# Side-chain replacements in a minibinder against a Bacteroidales DUF2147 protein

The target is a DUF2147 domain-containing protein from a Bacteroidales bacterium, and the sequence here may be just one domain of it. The binding site spans strands and loops and offers a mix of hydrophobic, polar and charged side chains.

Target sequence: MNFKYFLFCSLVCISNLAFSQNKADEILGKWLTEKKDAVVQIFKTSDNKYAGKVIWLEKPLDENGQPIKDKMNPKPELRSRQIMGLIFLGGFEYKNNEWVNGIIYDAESGNTYKAKIALRDKNTLDLRGYVGSPMFGRTTTWTRRNDK

Starting minibinder, 93 residues: MSEKKFEKMLKKYKKEMKELFEKLKKKYSGDAKKILEEIEKYVEKGKYKQAFRNLMKLIEEFPEMDEEQEKLLKELWDKAMDSLELIREFEEE

Here is the predicted structure of the unmutated complex.
């Protein structure tokens, strides 16, 4: 009797947990930025949050033929790191059908913003970077890349 | 975009921001008003990156706002962002 209810409860709990993680994991993958100048891979970190790194750049080399670097970073010791492979999104938590409480680092300005992400559909996300509250921000739209 | 169209659009944004600064200065006092006046000076000098950084500072240091402050500051934020993007697009051409 109790063994049957235990199995039923476990199956329901596992199914609901898998469904919830499946929704949160919909953000995973490769995304083309709005300006089409980069592809970003969104991945899950060990703390079950989401981050993103640069995996492709339209213009990967500077005028001297060298990989572009994070030269506008406010910390001098970080300015020599390459933009290729840079983890510039981090800390996103899935909540209420959005990925919230994240940050985005903008290498062009050296500024860091709070950020949130929403899926418009399975192939389209809206990323809002902001200062203070989301009302002081800008939204960009990224499109999923299913090819290599 | 042509240089003529760029200058016309930027002049329009500058005028709109000037009107917002006049309204905002009535809603702020003390150190917050001083930062607002610095933003205004940078816009007049065409130093939009510096203006924007000070706008971020104003929002971060003085986050408590009434509805009118929030509305006006959002309008200023949007126009400052549009001005920066306009300059970036023109320089990339």
């Amino acid at each position: 009797m109790n063994f049957k209810y235990f199995l039923f409860c476990s199956l329901v709990c596992i199914s609901n947990l898998a469904f919830s993680q499946n929704k949160a994991d919909e953000i995973l993958g490769k995304w083309l930025t709005e300006k089409k100048d980069a592809v970003v891979q969104i991945f899950k970190t060990s703390d079950n949050k989401y981050a993103g790194k640069v995996i492709w750049l339209e213009k990967p080399l500077d005028e001297n033929g060298q990989p572009i670097k994070d030269k506008m970073n406010p910390k001098p010791e970080l300015r020599s790191r390459q933009i290729m492979g840079l983890i510039f999104l981090g800390g996103f938590e899935y909540k209420n059908n959005e990925w919230v409480n994240g940050i985005i680092y903008d290498a062009e300005s050296g500024n860091t913003y709070k950020a949130k992400i929403a899926l418009r559909d399975k192939n389209t996300l809206d990323l809002r970077g902001y200062v203070g509250s989301p009302m002081f921000g800008r939204t960009t739209t990224w499109t999923r890349r299913n090819d290599k | 975009m042509s240089e003529k169209k760029f200058e016309k659009m930027l002049k329009k944004y500058k005028k709109e921001m000037k009107e917002l600064f006049e309204k905002l200065k009535k809603k702020y006092s003390g150190d917050a008003k001083k930062i607002l006046e610095e933003i205004e000076k940078y816009v007049e000098k065409g130093k939009y990156k510096q203006a924007f950084r000070n706008l971020m500072k104003l929002i971060e240091e003085f986050p408590e706002m009434d509805e009118e402050q929030e509305k006006l500051l959002k309008e200023l934020w949007d126009k400052a962002m549009d001005s920066l993007e306009l300059i970036r697009e023109f320089e990339e051409e």

All structures and binding outcomes here are computational predictions, with no experimental measurements behind them.

The binder initially docks through helices 3 and 4. Its I59, M65, L73 and W77 gather around target F136, with I59 and W77 also reaching target V131. Binder F52, R53 and M56 face target S109, N111 and Y113, while the later turns of helix 4 meet target K35, E108 and R138.

Each round is compared with the parent sequence, meaning the best design up to that point. All replacements are in the binder, and target residues are always labelled as such.

## Round 1: I59T

Predicted binding with I59T is far worse than with the parent sequence. I59, on helix 3, rests against target V131 and F136, whereas the threonine variant cannot be placed reliably on the target. Threonine is smaller and carries a hydroxyl, so a reasonable inference is that it suits this hydrophobic patch poorly. I59 stays.

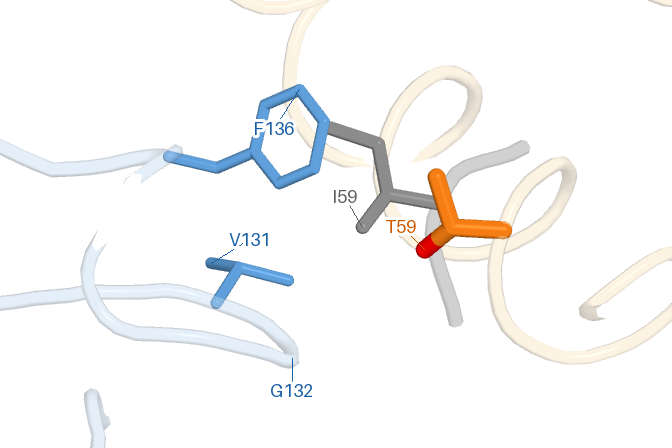
I59T laid onto the parent's pose, with the old side chain in gray, the new one in orange, and target V131, G132 and F136 in blue. Here and below, any dashes link polar atoms that lie close in one sampled model; the description keeps to bonds found in a majority of the models.

## Round 2: R53K and E70Q

Carrying R53K and E70Q, the binder is predicted to bind better than the parent sequence. On helix 3, R53 hydrogen-bonds to the backbone of target S109, while K53 only grazes target N111. On helix 4, position 70 lies against target M135 as either glutamate or its neutral counterpart, glutamine. Elsewhere, binder D82 loses its salt bridge to target R138.

These contacts do not explain the gain, and neither replacement can be credited alone. Both are carried forward.

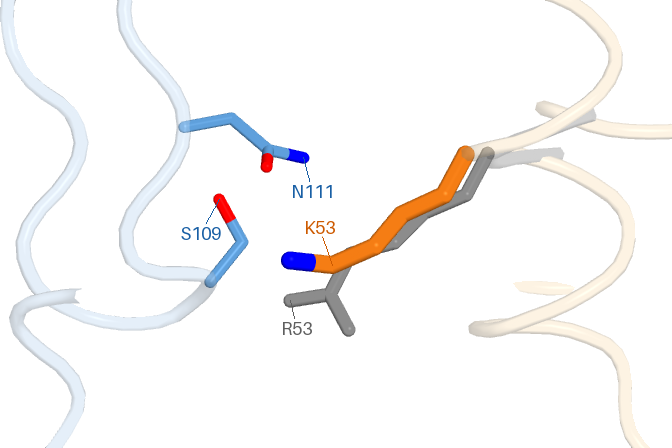
R53K beside target S109 and N111.

## Round 3: M65L and L73F

With M65L and L73F, the computed affinity for the target falls sharply. M65, in the loop between helices 3 and 4, and L73, on helix 4, both touch target F136, as do their replacements. Everything remains hydrophobic, which points toward a problem of shape, although this round cannot say at which position. The pair is dropped.

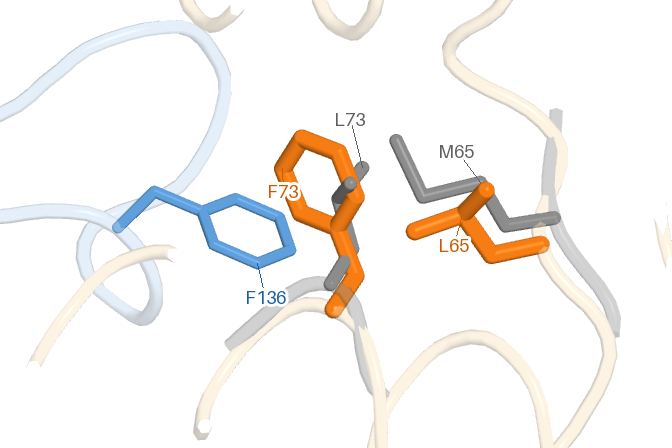
M65L and L73F around target F136.

## Round 4: M81D

What happens to predicted binding with M81D is that it stays about where it was. M81, on helix 4, lies against target R138, and aspartate swaps that packing for a salt bridge. An exposed ion pair has to compete with water, so it may be worth no more than the contact it replaces. The parent sequence keeps M81.

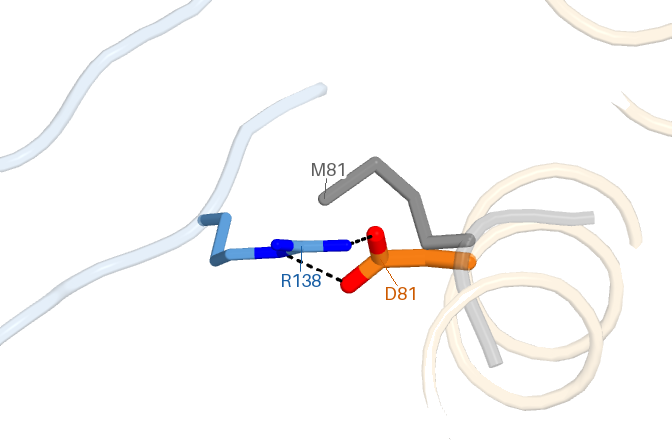
M81D next to target R138.

## Round 5: I59L

With I59L in place, modelled binding stays roughly level. Leucine contacts target V131 and F136 just as isoleucine does. The two have the same size and differ in branching, suggesting that hydrophobic bulk matters more here than exact shape. I59 is retained.

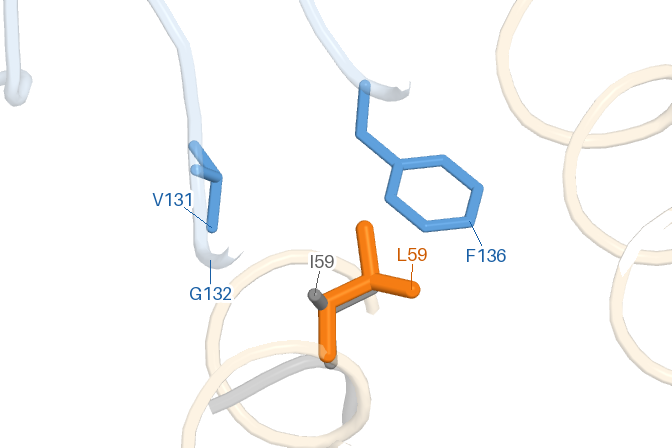
I59L with target V131, G132 and F136.

## Round 6: L73F

From what the model says, L73F likely diminishes binding by a large margin. Both side chains meet target F136, so no lost contact accounts for it. The larger, rigid ring may fit badly among the other binder residues gathered there.

L73F alone is thus enough to give a drop like that in round 3, while the effect of M65L remains unknown. L73 stays.

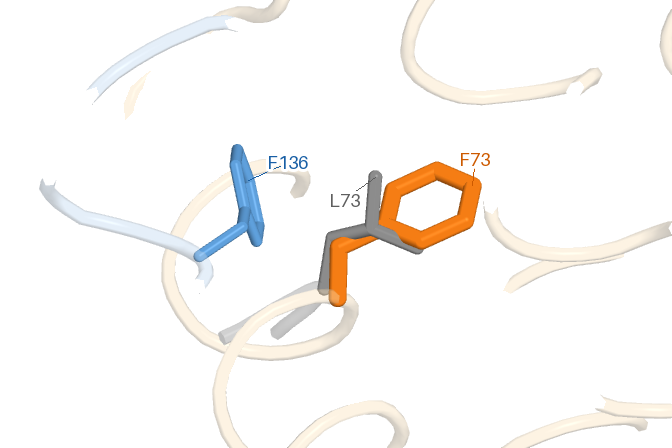
L73F alongside target F136.

## Round 7: F52H

Against the parent sequence, F52H comes out better in predicted binding. In the parent, F52 on helix 3 makes only glancing contact with target N111 and Y113. Histidine forms a hydrogen bond to target Y113, and the salt bridge from binder D82 to target R138 returns.

Histidine keeps a flat ring but adds nitrogens that can donate or accept hydrogen bonds, which plausibly suits this polar part of the site. F52H joins R53K and E70Q in the parent sequence.

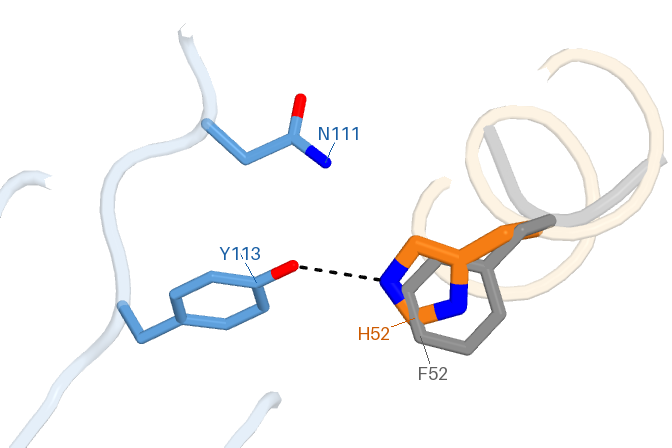
F52H near target N111 and Y113.

## Round 8: K53L and M56S

Carrying K53L and M56S, the binder is expected to bind less well. In the current parent, K53 hydrogen-bonds to target N111, which leucine merely brushes. M56, a turn further along helix 3, spans target N111, Y113 and V131, but the short serine reaches only the valine. Binder E85 also loses a salt bridge that it makes to target R138 in the parent.

The lost polar contacts and the reduced packing could each contribute. Neither replacement is kept.

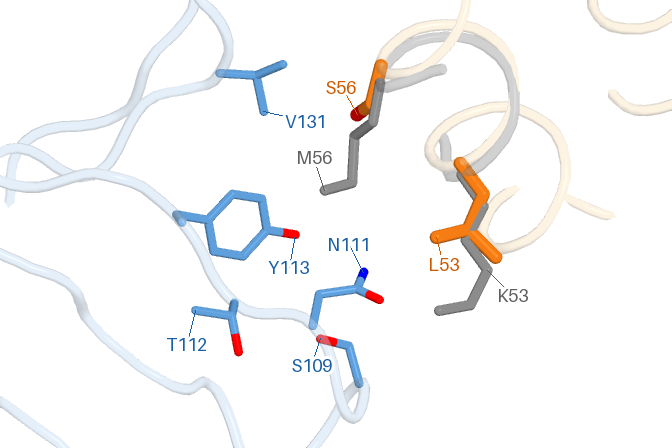
K53L and M56S with target S109, N111, T112, Y113 and V131.

## Round 9: I59E

With I59E, predicted affinity falls steeply. Where isoleucine sits against target V131 and F136, the glutamate variant has no trustworthy docked arrangement from which to read contacts. Burying a carboxylate against nonpolar groups is generally costly. Taken with the threonine and leucine results, this suggests that position 59 needs a fully hydrophobic side chain, and I59 remains.

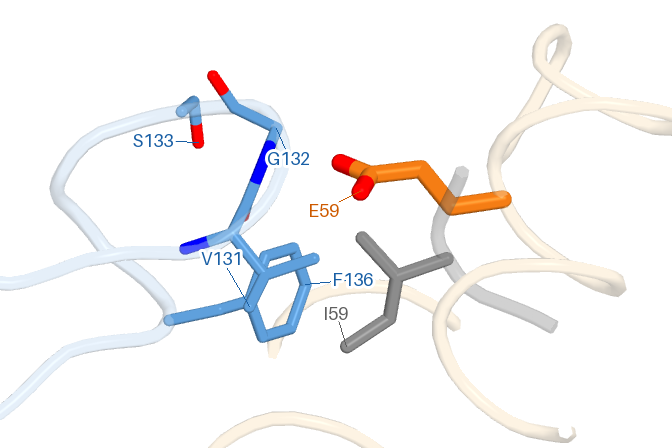
I59E laid onto the parent's pose, near target V131, G132, S133 and F136.

## Round 10: K53E and I59L

Modelled binding goes down with K53E and I59L. L59 preserves the contacts with target V131 and F136, but E53 gives up the lysine's hydrogen bond to target N111 and only skims target S109 and N111.

Because I59L alone is about neutral in round 5, albeit in an earlier parent, K53E is the likelier cause. Besides losing the bond, it adds negative charge near a stretch that includes target D106 and E108. The parent sequence is unchanged.

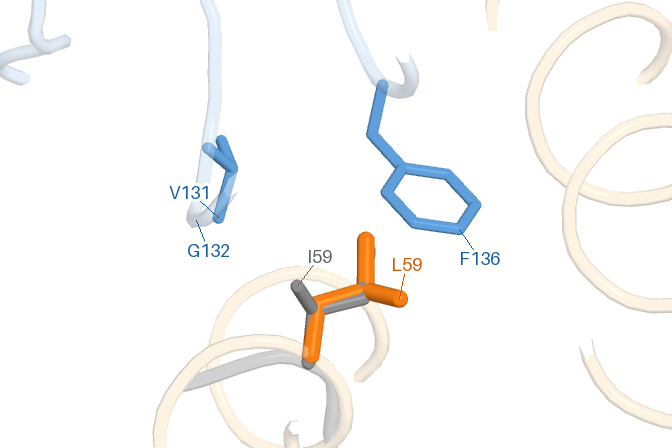
I59L facing target V131, G132 and F136.

## Round 11: R88E

With R88E in place, computed binding holds about level. R88, late in helix 4, lies against target E108 and forms a salt bridge with it. Glutamate pairs with target K35 instead, but also sits close to the like charge of target E108. Having both charges within reach may be why this position tolerates a reversal. R88 is kept.

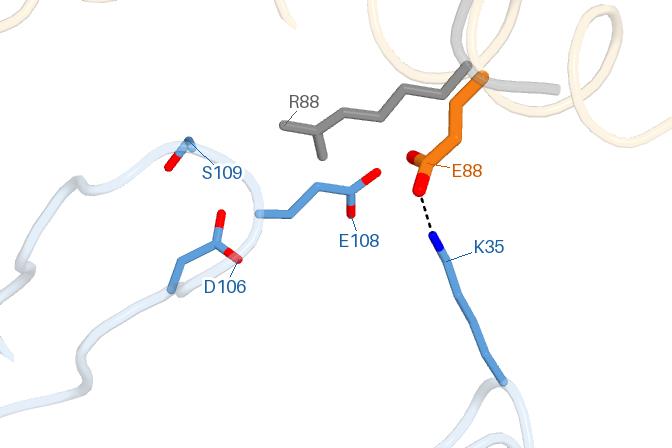
R88E among target K35, D106, E108 and S109.

## Round 12: M81L

Going by the model, M81L likely has little effect on binding. Leucine leans on target R138 as methionine does, and either can presumably cover the nonpolar stem of the arginine. The replacement is not carried forward.

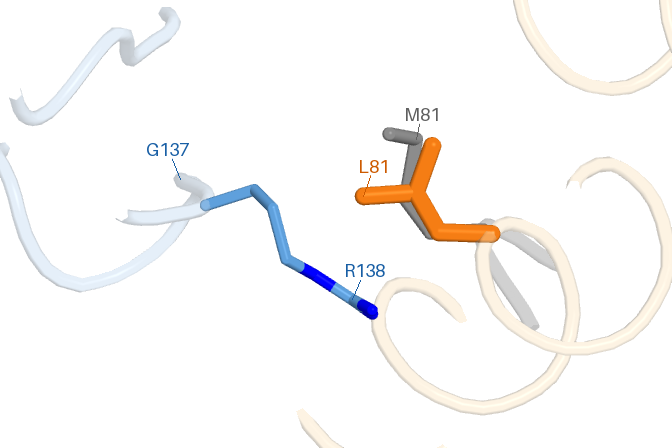
M81L beside target G137 and R138.

## Round 13: D82P

Predicted binding with D82P is worse than with the parent sequence. D82, on helix 4, forms a salt bridge with target R138, whereas proline makes no consistent contact with the target. The bridge from binder E85 to the same arginine disappears too.

Proline lacks both the charge and the backbone NH that a helix uses for hydrogen bonding, so local distortion may add to the cost of the lost pairing. D82 stays.

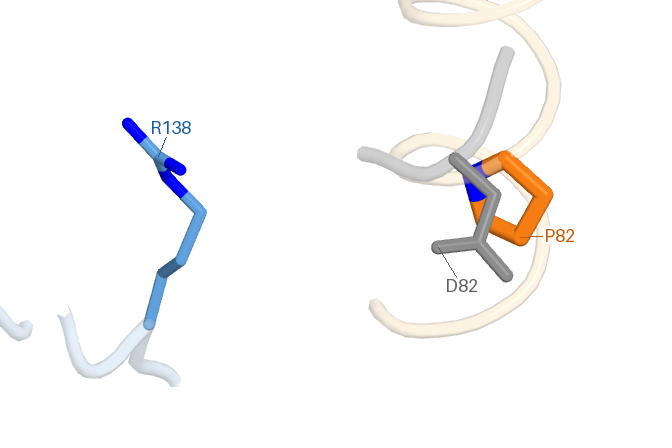
D82P near target R138.

## Round 14: W77F

Carrying W77F, the binder improves in predicted binding. W77, on helix 4, contacts target V131, F136 and G137 and hydrogen-bonds to the backbone of that glycine. Phenylalanine keeps the same packing partners without the hydrogen bond.

The contacts alone do not account for the gain, though a smaller ring may settle more comfortably into this cluster. W77F enters the parent sequence.

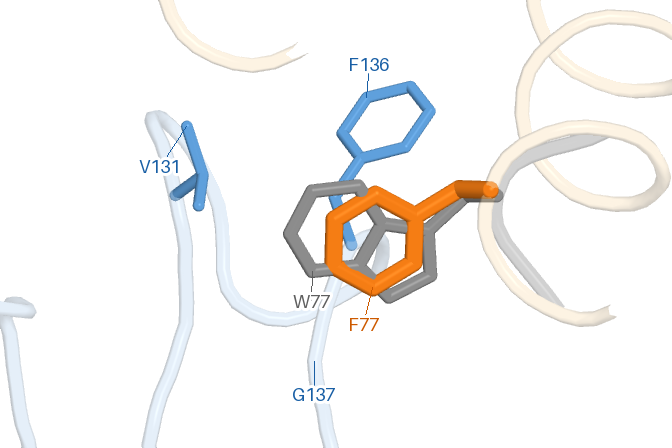
W77F with target V131, F136 and G137.

## Round 15: M81E

With M81E, the expected affinity falls. Glutamate trades the methionine's packing against target R138 for a salt bridge. Meanwhile, that arginine loses its salt bridge with binder D82 and a backbone hydrogen bond with binder D78, and binder H52 no longer bonds to target Y113.

Aspartate is tolerated here in an earlier parent, so charge alone is an unlikely explanation. The longer glutamate may draw the arginine away from its other partners. M81 is retained.

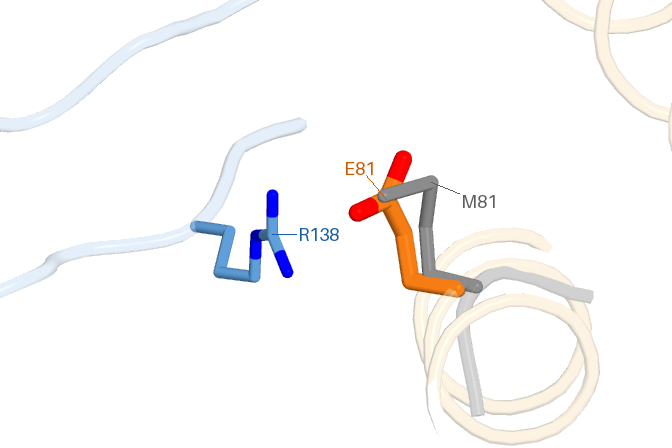
M81E alongside target R138.

## Round 16: E60L

What happens with E60L is that modelled binding more or less stays put. Position 60, on helix 3, touches target V131 as either glutamate or leucine. The glutamate's methylene groups may already supply what this contact needs, and the parent sequence keeps E60.

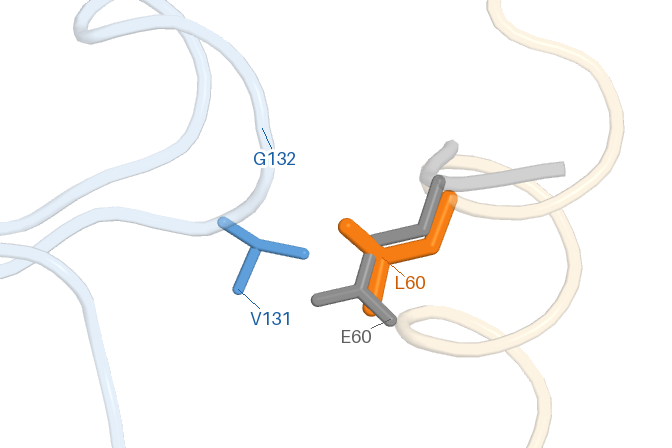
E60L next to target V131 and G132.

## The final design: F52H, R53K, E70Q and W77F

The best design overall is the one from round 14, which is predicted to bind far better than the starting minibinder and has a confidently modelled interface.

Final sequence: MSEKKFEKMLKKYKKEMKELFEKLKKKYSGDAKKILEEIEKYVEKGKYKQAHKNLMKLIEEFPEMDEEQQKLLKELFDKAMDSLELIREFEEE

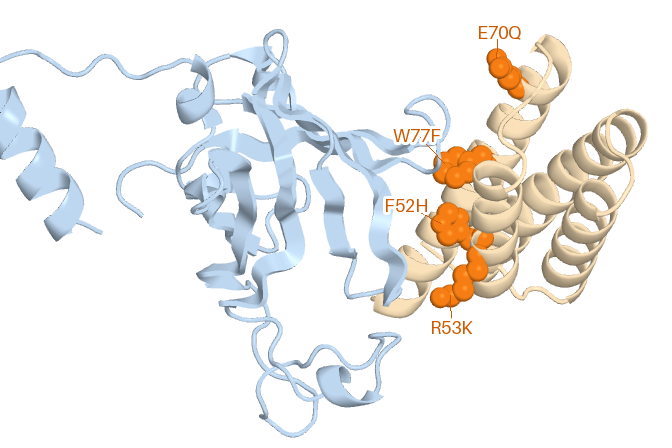
The whole final complex, with the target in pale blue, the binder in pale orange, and the side chains changed by F52H, R53K, E70Q and W77F as orange spheres.

## What this target wants from a binder

Above all, the predictions favor a well-fitted hydrophobic cluster around target V131 and F136. That means isoleucine or leucine at binder position 59, leucine at 73, and phenylalanine over tryptophan at 77. The largest predicted losses come from a polar or charged residue at 59 and from phenylalanine at 73. Binder M65 and Q70 contact target F136 and M135 respectively, but neither position is tested alone.

Near target N111 and Y113, the favored side chains form hydrogen bonds: histidine at binder position 52 and lysine at 53, with M56 packing alongside. The case for H52 is the clearest, because positions 53 and 56 change only in paired replacements.

Around target R138, the predictions favor preserving the network made by binder D78, D82 and E85, and avoiding proline at 82 or glutamate at 81. There is more freedom in choosing methionine, leucine or aspartate at 81, glutamate or leucine at 60, and arginine or glutamate at 88. A new salt bridge at 81 or 88 brings no predicted gain, so weigh any added contact against the ones it displaces.